# Substitutions in a minibinder against an SRPBCC domain protein

The target is a ligand-binding SRPBCC domain-containing protein.

Target sequence: MPRFEIVTLVMAPPDLVFDISLDVGVHTASMAGSSEEAVGGVTAGGLELGESVTWQARHFGVRWRMTSTISAHDRPRYFVDEQVSGPFKRWHHAHHFQSDGRGGTVMSDVVDFAAPFGPFGTAAEVLALRRYMPMLIRVRNQHVKQVAETASAAG

Starting binder: DEEEEEEEFLEEMEEALEEFEEEEEEVKVEAELEEKKGGKGKLRKFRAFVRFLRGYAEDVKKNMPYMDPELQEEKLEDVKAFYEIALALRKKLQ

Predicted complex (target, then binder):
Amino acid sequence: MPRFEIVTLVMAPPDLVFDISLDVGVHTASMAGSSEEAVGGVTAGGLELGESVTWQARHFGVRWRMTSTISAHDRPRYFVDEQVSGPFKRWHHAHHFQSDGRGGTVMSDVVDFAAPFGPFGTAAEVLALRRYMPMLIRVRNQHVKQVAETASAAG
Amino acid sequence: DEEEEEEEFLEEMEEALEEFEEEEEEVKVEAELEEKKGGKGKLRKFRAFVRFLRGYAEDVKKNMPYMDPELQEEKLEDVKAFYEIALALRKKLQ
């Protein structure tokens, strides 16, 4: 059962990083490499507990659609998005934001997912997906970091 | 320097994609011969696997502009490693 954790150091306060991480527009901008769009639910602005977004993106030459919901929300420390409908058997993404004691944030992303593919070439395909999904989260997080640090410097 | 390094990683990605495409085409011909002789479809399944890996490599390339250089290098190394895995698996099928 694939599970991974990504830690990103952000030179911005936790409440700013938290709020940016829930902004739909920031998310779609962070995923430009897969042409991601918010096509249903809350398509702009900040997500709140119980709200959902339907995402559409291209991966492996195929257009995928996924609806996720914010299933836990404890500002500015923690939120969770989970797949309600989509290609995974399961997707659970916990976001943690902890002060680094120096005005910055230690942002942790814990993702627990079950693979979407069938059995042919399964071991190698699962391995490729296990390398691919963390890449997507790291790309997202580098964009969140950039946005948050730019906003913090301006303030 | 980062812009020049990013251009170098993108060029290496293009080369890797060409290698995957060549491999996929070679296996296509062999798989068609296997099916013509009533084979068990091992090469057809392997061809599908190579196509999947090419898709993975294509997606890595599309994301390269949004990665820092450390991530770019890591993902390029992953693509190259998957190509080597494909070559090793092809040898086992022959």

All structures and binding effects described here were computed, and none was measured.

## Helix 2 and the target loops at G33 and F60

The first mutant changed N to F at position 63, in binder helix 2, where the asparagine had rested against target G33 and M135. Its predicted interface was better than that of the starting design. The ring kept both contacts and added target M31, S34, L136 and V139, although binder E74 lost its salt bridge to target R131. A large nonpolar side chain probably filled this mostly hydrophobic site more completely. The mutant became the running best.

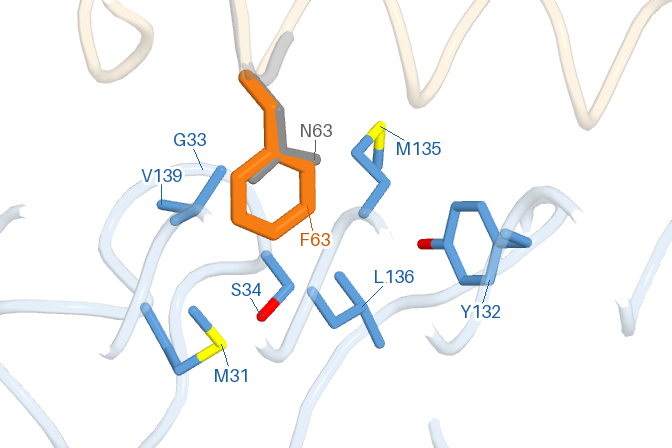
N to F at position 63 among target M31, G33, S34, Y132, M135, L136 and V139, with the old side chain gray, the new one orange and target residues blue. The close-ups each come from a single predicted structure, whose polar contacts are dashed; a bond that most other predictions lack is treated as absent in the text.

The next mutant combined G to L at position 55 with K to N at position 62, both in helix 2. G55 had only grazed target F60, and K62 had brushed G33 and R58. The pair appeared favorable to predicted binding. L55 settled against F60, while N62 stayed marginal beside G33. Leucine offers nonpolar surface and suits a helix better than glycine, a plausible explanation, though neither substitution was tested alone. Both were carried forward.

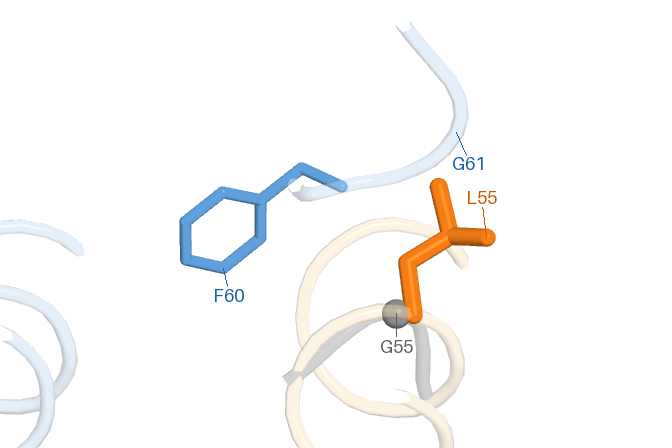
G to L at position 55, with target F60 and G61.

Helix 2 then received L to K at position 53 and N to H at position 62. L53 had no lasting target contact, and N62 hardly reached target G33. Relative to the running best, computed binding deteriorated sharply. H62 now lay against G33, binder Y56 gained target R131, and K53 remained out of contact. These contacts did not explain the loss. Lysine may have disturbed the binder's own packing, but the two effects could not be separated. The pair was discarded.

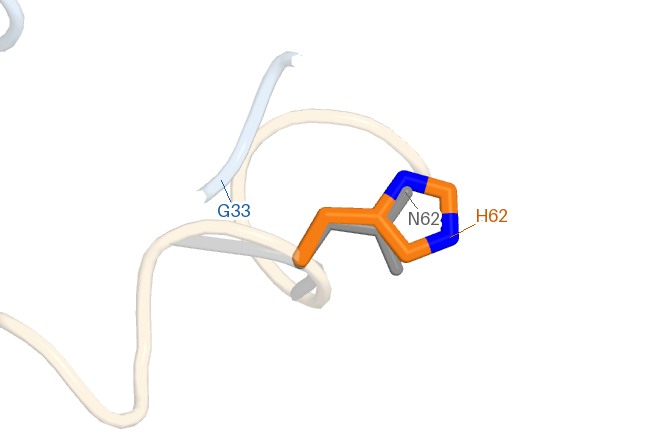
N to H at position 62, with target G33.

Another mutant paired E to L at position 23, in helix 1, with F to I at position 52, in helix 2. E23 had made no regular target contact, whereas F52 had touched target F60, F120, E125 and A128. Predicted binding went up. L23 stayed clear of the target, and I52 touched only A124 and E125. Binder Y56 gained target R131, and binder K75 no longer held its positive charge near that arginine. The smaller residue may have let the helix seat better, though an indirect effect of L23 was also possible. This became the running best.

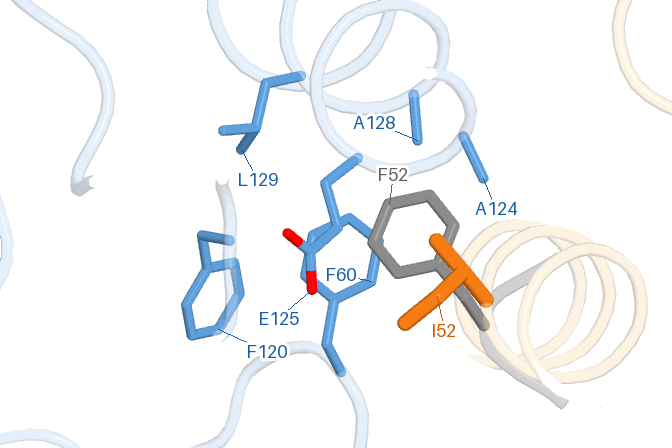
F to I at position 52, with target F60, F120, A124, E125, A128 and L129.

## The target surface from F120 to Y132

K to E at position 45 reversed the charge of a helix 2 residue with no persistent target contact. Binding held steady in the model. E45 reached target F120, but a carboxylate presumably gains little beside an aromatic ring. The running best kept K45.

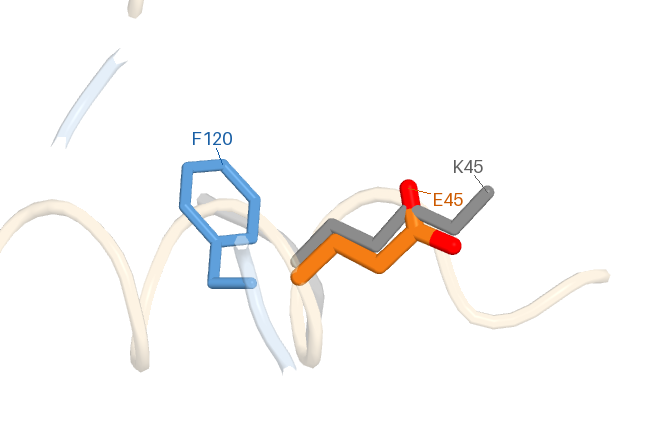
K to E at position 45, with target F120.

In helix 3, I to M at position 85 replaced another residue lacking a stable target contact. The predicted interface was about equal to that of the running best. Methionine reached target L127, while binder D78 lost its packing against target R131. The small changes may have offset each other, and I85 stayed.

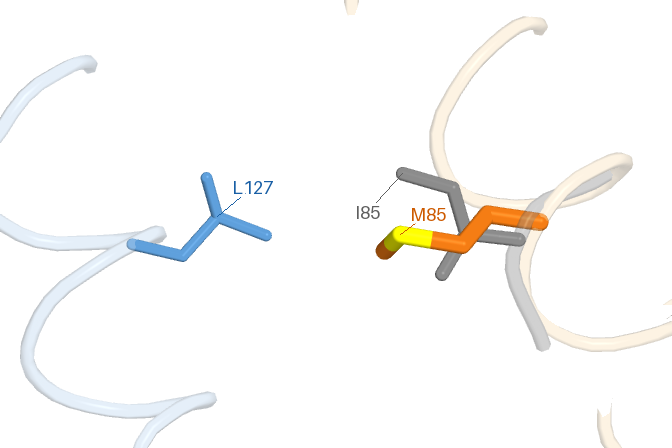
I to M at position 85, with target L127.

F to D at position 49 removed a helix 2 ring that had leaned on target A124. This seemed inconsequential for computed binding. D49 still touched A124 and hydrogen-bonded to target T122. Binder L53 took over from I52 against A124, and D78 lost its packing on target R131. The new hydrogen bond may have compensated for the missing ring. The substitution was not kept.

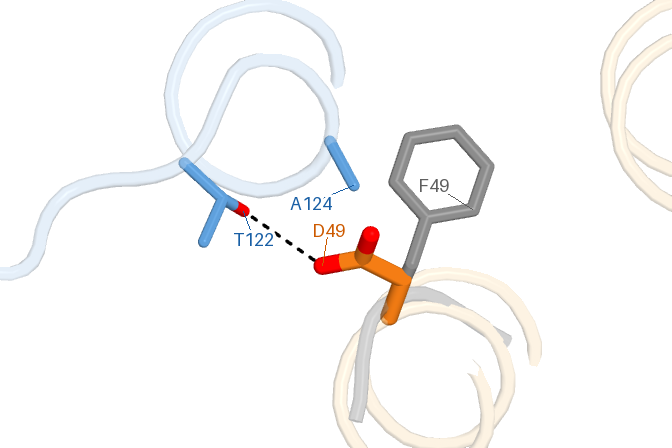
F to D at position 49, with target T122 and A124.

D to T at position 78 altered a helix 3 residue that had both packed against target R131 and formed a salt bridge with it. Predicted binding persisted essentially unchanged. Threonine preserved the packing without the charge pair, suggesting that this salt bridge was dispensable on its own. D78 was retained.

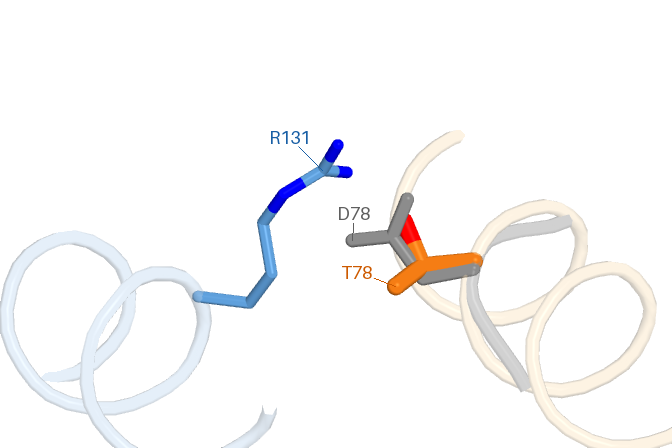
D to T at position 78, with target R131.

L to F at position 53 enlarged a side chain that by now skimmed target A124 and L127. Modelled binding stayed about where it was. The ring made fuller contact with both, but this extra nonpolar surface apparently added little. The running best kept leucine.

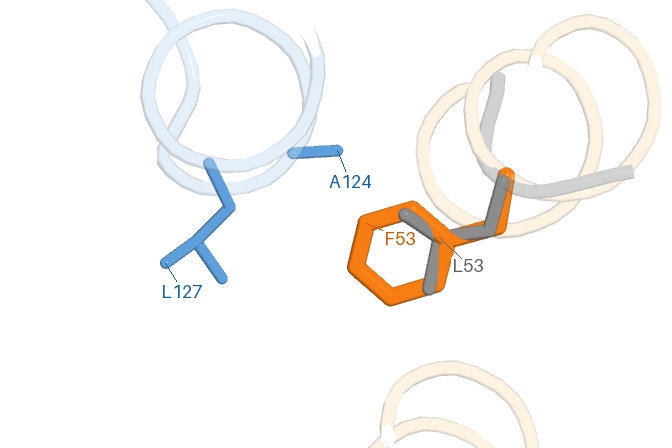
L to F at position 53, with target A124 and L127.

Y to F at position 56 removed the hydroxyl from a helix 2 residue lying against target F60, A128, R131 and Y132. In the model, binding held level. Phenylalanine kept the same neighbors, so the ring probably mattered more than the hydroxyl. Y56 remained in place.

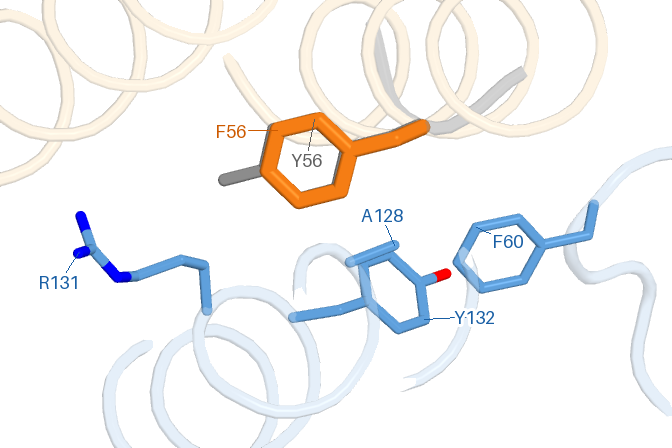
Y to F at position 56, with target F60, A128, R131 and Y132.

## The target loops and the helical face around R131

L to F at position 55 changed the residue resting on target F60. The predicted interface roughly matched that of the running best. F55 touched both F60 and G61, but binder D59 lost its packing against target H59. Either hydrophobic side chain seemed sufficient to cover F60, and leucine stayed.

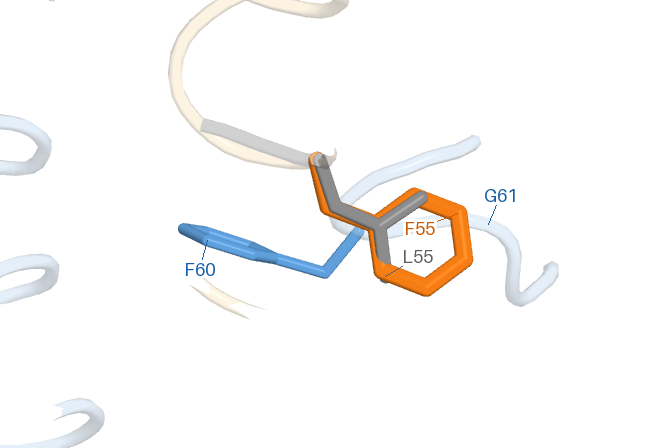
L to F at position 55, with target F60 and G61.

One mutant brought together F to D at position 49 and D to T at position 78. The original residues had contacted target A124 and R131, respectively, the latter through a salt bridge. The combination appeared strongly unfavorable to predicted binding, although each substitution had been neutral alone.

The binder shifted on the target. D49 touched A124 without bonding to T122, and T78 moved onto M135. Binder I52, Y56 and Y66 lost target A124, R131 and A32, respectively. New contacts, including binder Y56 with target L129 and a hydrogen bond from binder D59 to target H59, did not make up the difference. Perhaps either original residue could hold the binder in position once the other was gone. The pair was not adopted.

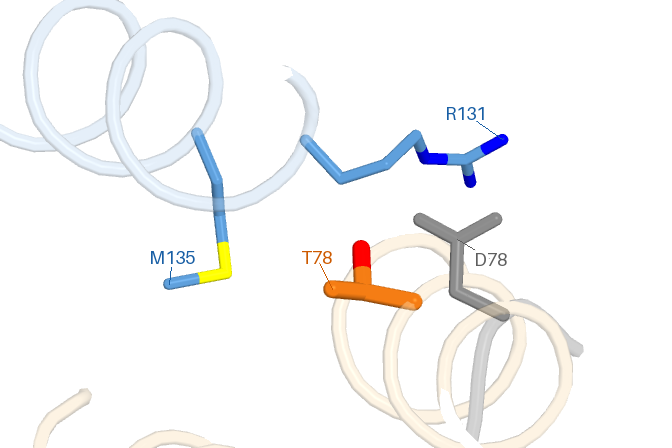
D to T at position 78, with target R131 and M135.

N to D at position 62 was then combined with F to K at position 63. N62 had been at the fringe of target G33, while F63 filled the site lined by M31, M135, L136 and V139. Against the running best, computed binding deteriorated. D62 remained marginal. K63 hydrogen-bonded to target S34 and Y132 but lost M31 and V139, and binder K75 lost its hydrogen bond to the target R131 backbone. Putting a charge in a largely nonpolar site was the likelier cause, though D62 may have contributed. Neither substitution was kept.

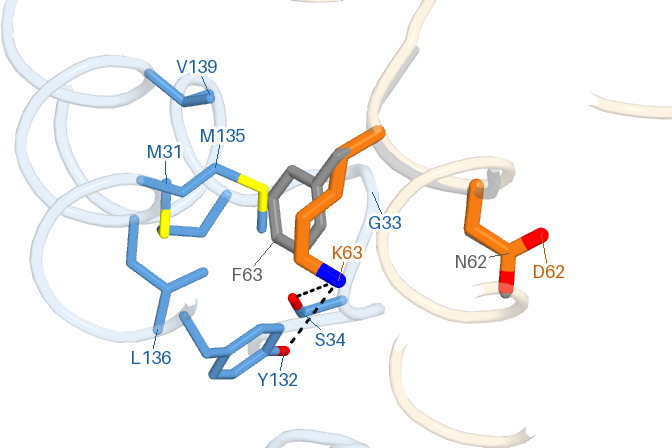
F to K at position 63 and N to D at position 62, with target M31, G33, S34, Y132, M135, L136 and V139.

Y to R at position 66 changed a binder loop residue that had covered target A32 and G33. Predicted binding stayed put. Arginine touched only A32, suggesting that this loop contact did not require an aromatic ring. The running best kept Y66.

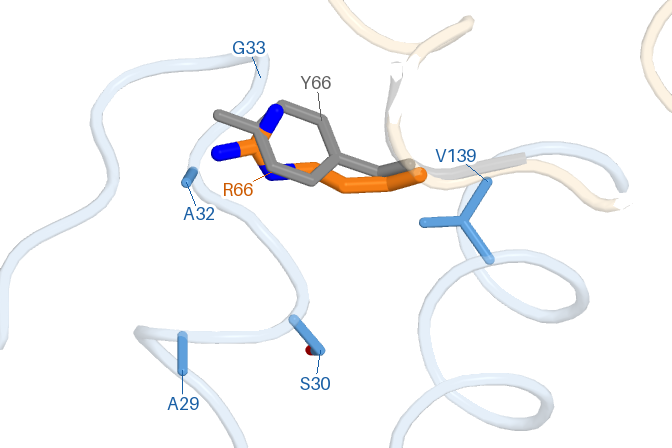
Y to R at position 66, with target A29, S30, A32, G33 and V139.

Helix 3 received K to M at position 75 and F to D at position 82. K75 had touched target M135 and hydrogen-bonded to the R131 backbone, while F82 had lain against L127, A128 and R131. Modelled binding remained about the same. M75 kept only the M135 contact, and D82 traded the ring's packing for a salt bridge to R131. That charge pair may have balanced the losses, but the individual effects were unresolved. The pair was not carried forward.

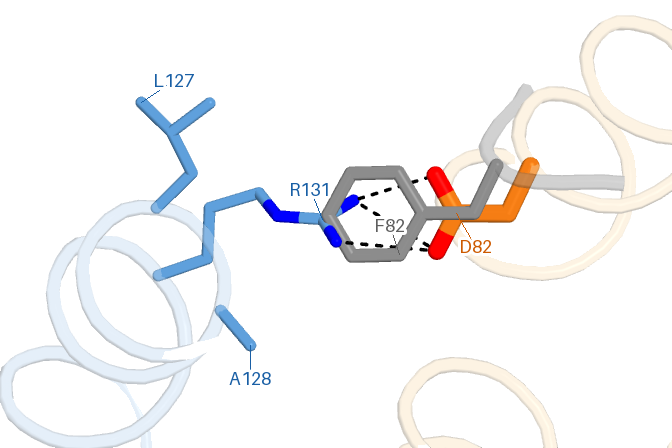
F to D at position 82, with target L127, A128 and R131.

## The whole interface

The best design overall carried E to L at position 23, F to I at position 52, G to L at position 55, K to N at position 62 and N to F at position 63. It was predicted to bind far better than the starting design, with a confidently modelled interface.

Final binder: DEEEEEEEFLEEMEEALEEFEELEEEVKVEAELEEKKGGKGKLRKFRAFVRILRLYAEDVKNFMPYMDPELQEEKLEDVKAFYEIALALRKKLQ

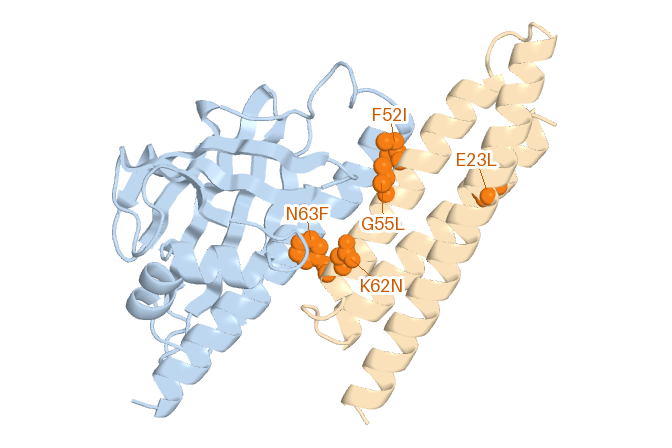
The final complex, with the target pale blue, the binder pale orange and side chains that differ from the start shown as orange spheres.

The predictions favored a hydrophobic core on binder helix 2. The clearest preference was for a large nonpolar residue at position 63, where phenylalanine lay against target M31, M135, L136 and V139. Leucine or phenylalanine at 55 covered target F60, and either tyrosine or phenylalanine served at 56. Isoleucine at 52 was favored only as part of a pair.

Polar contacts surrounded this core. In the final model, binder D59 hydrogen-bonded to target Y132 and the F60 backbone, D68 bonded to Q142, and E74 and D78 formed salt bridges with R138 and R131, respectively. Of these binder positions, only 78 was varied. Positions 45, 66 and 85 tolerated their substitutions, as did 75 and 82 together.

The predictions argued against pairing K53 with H62 or D62 with K63, and favored keeping positions 53 and 63 nonpolar as the cautious choice. They also favored retaining at least one of F49 and D78, since substitutions tolerated separately were costly together.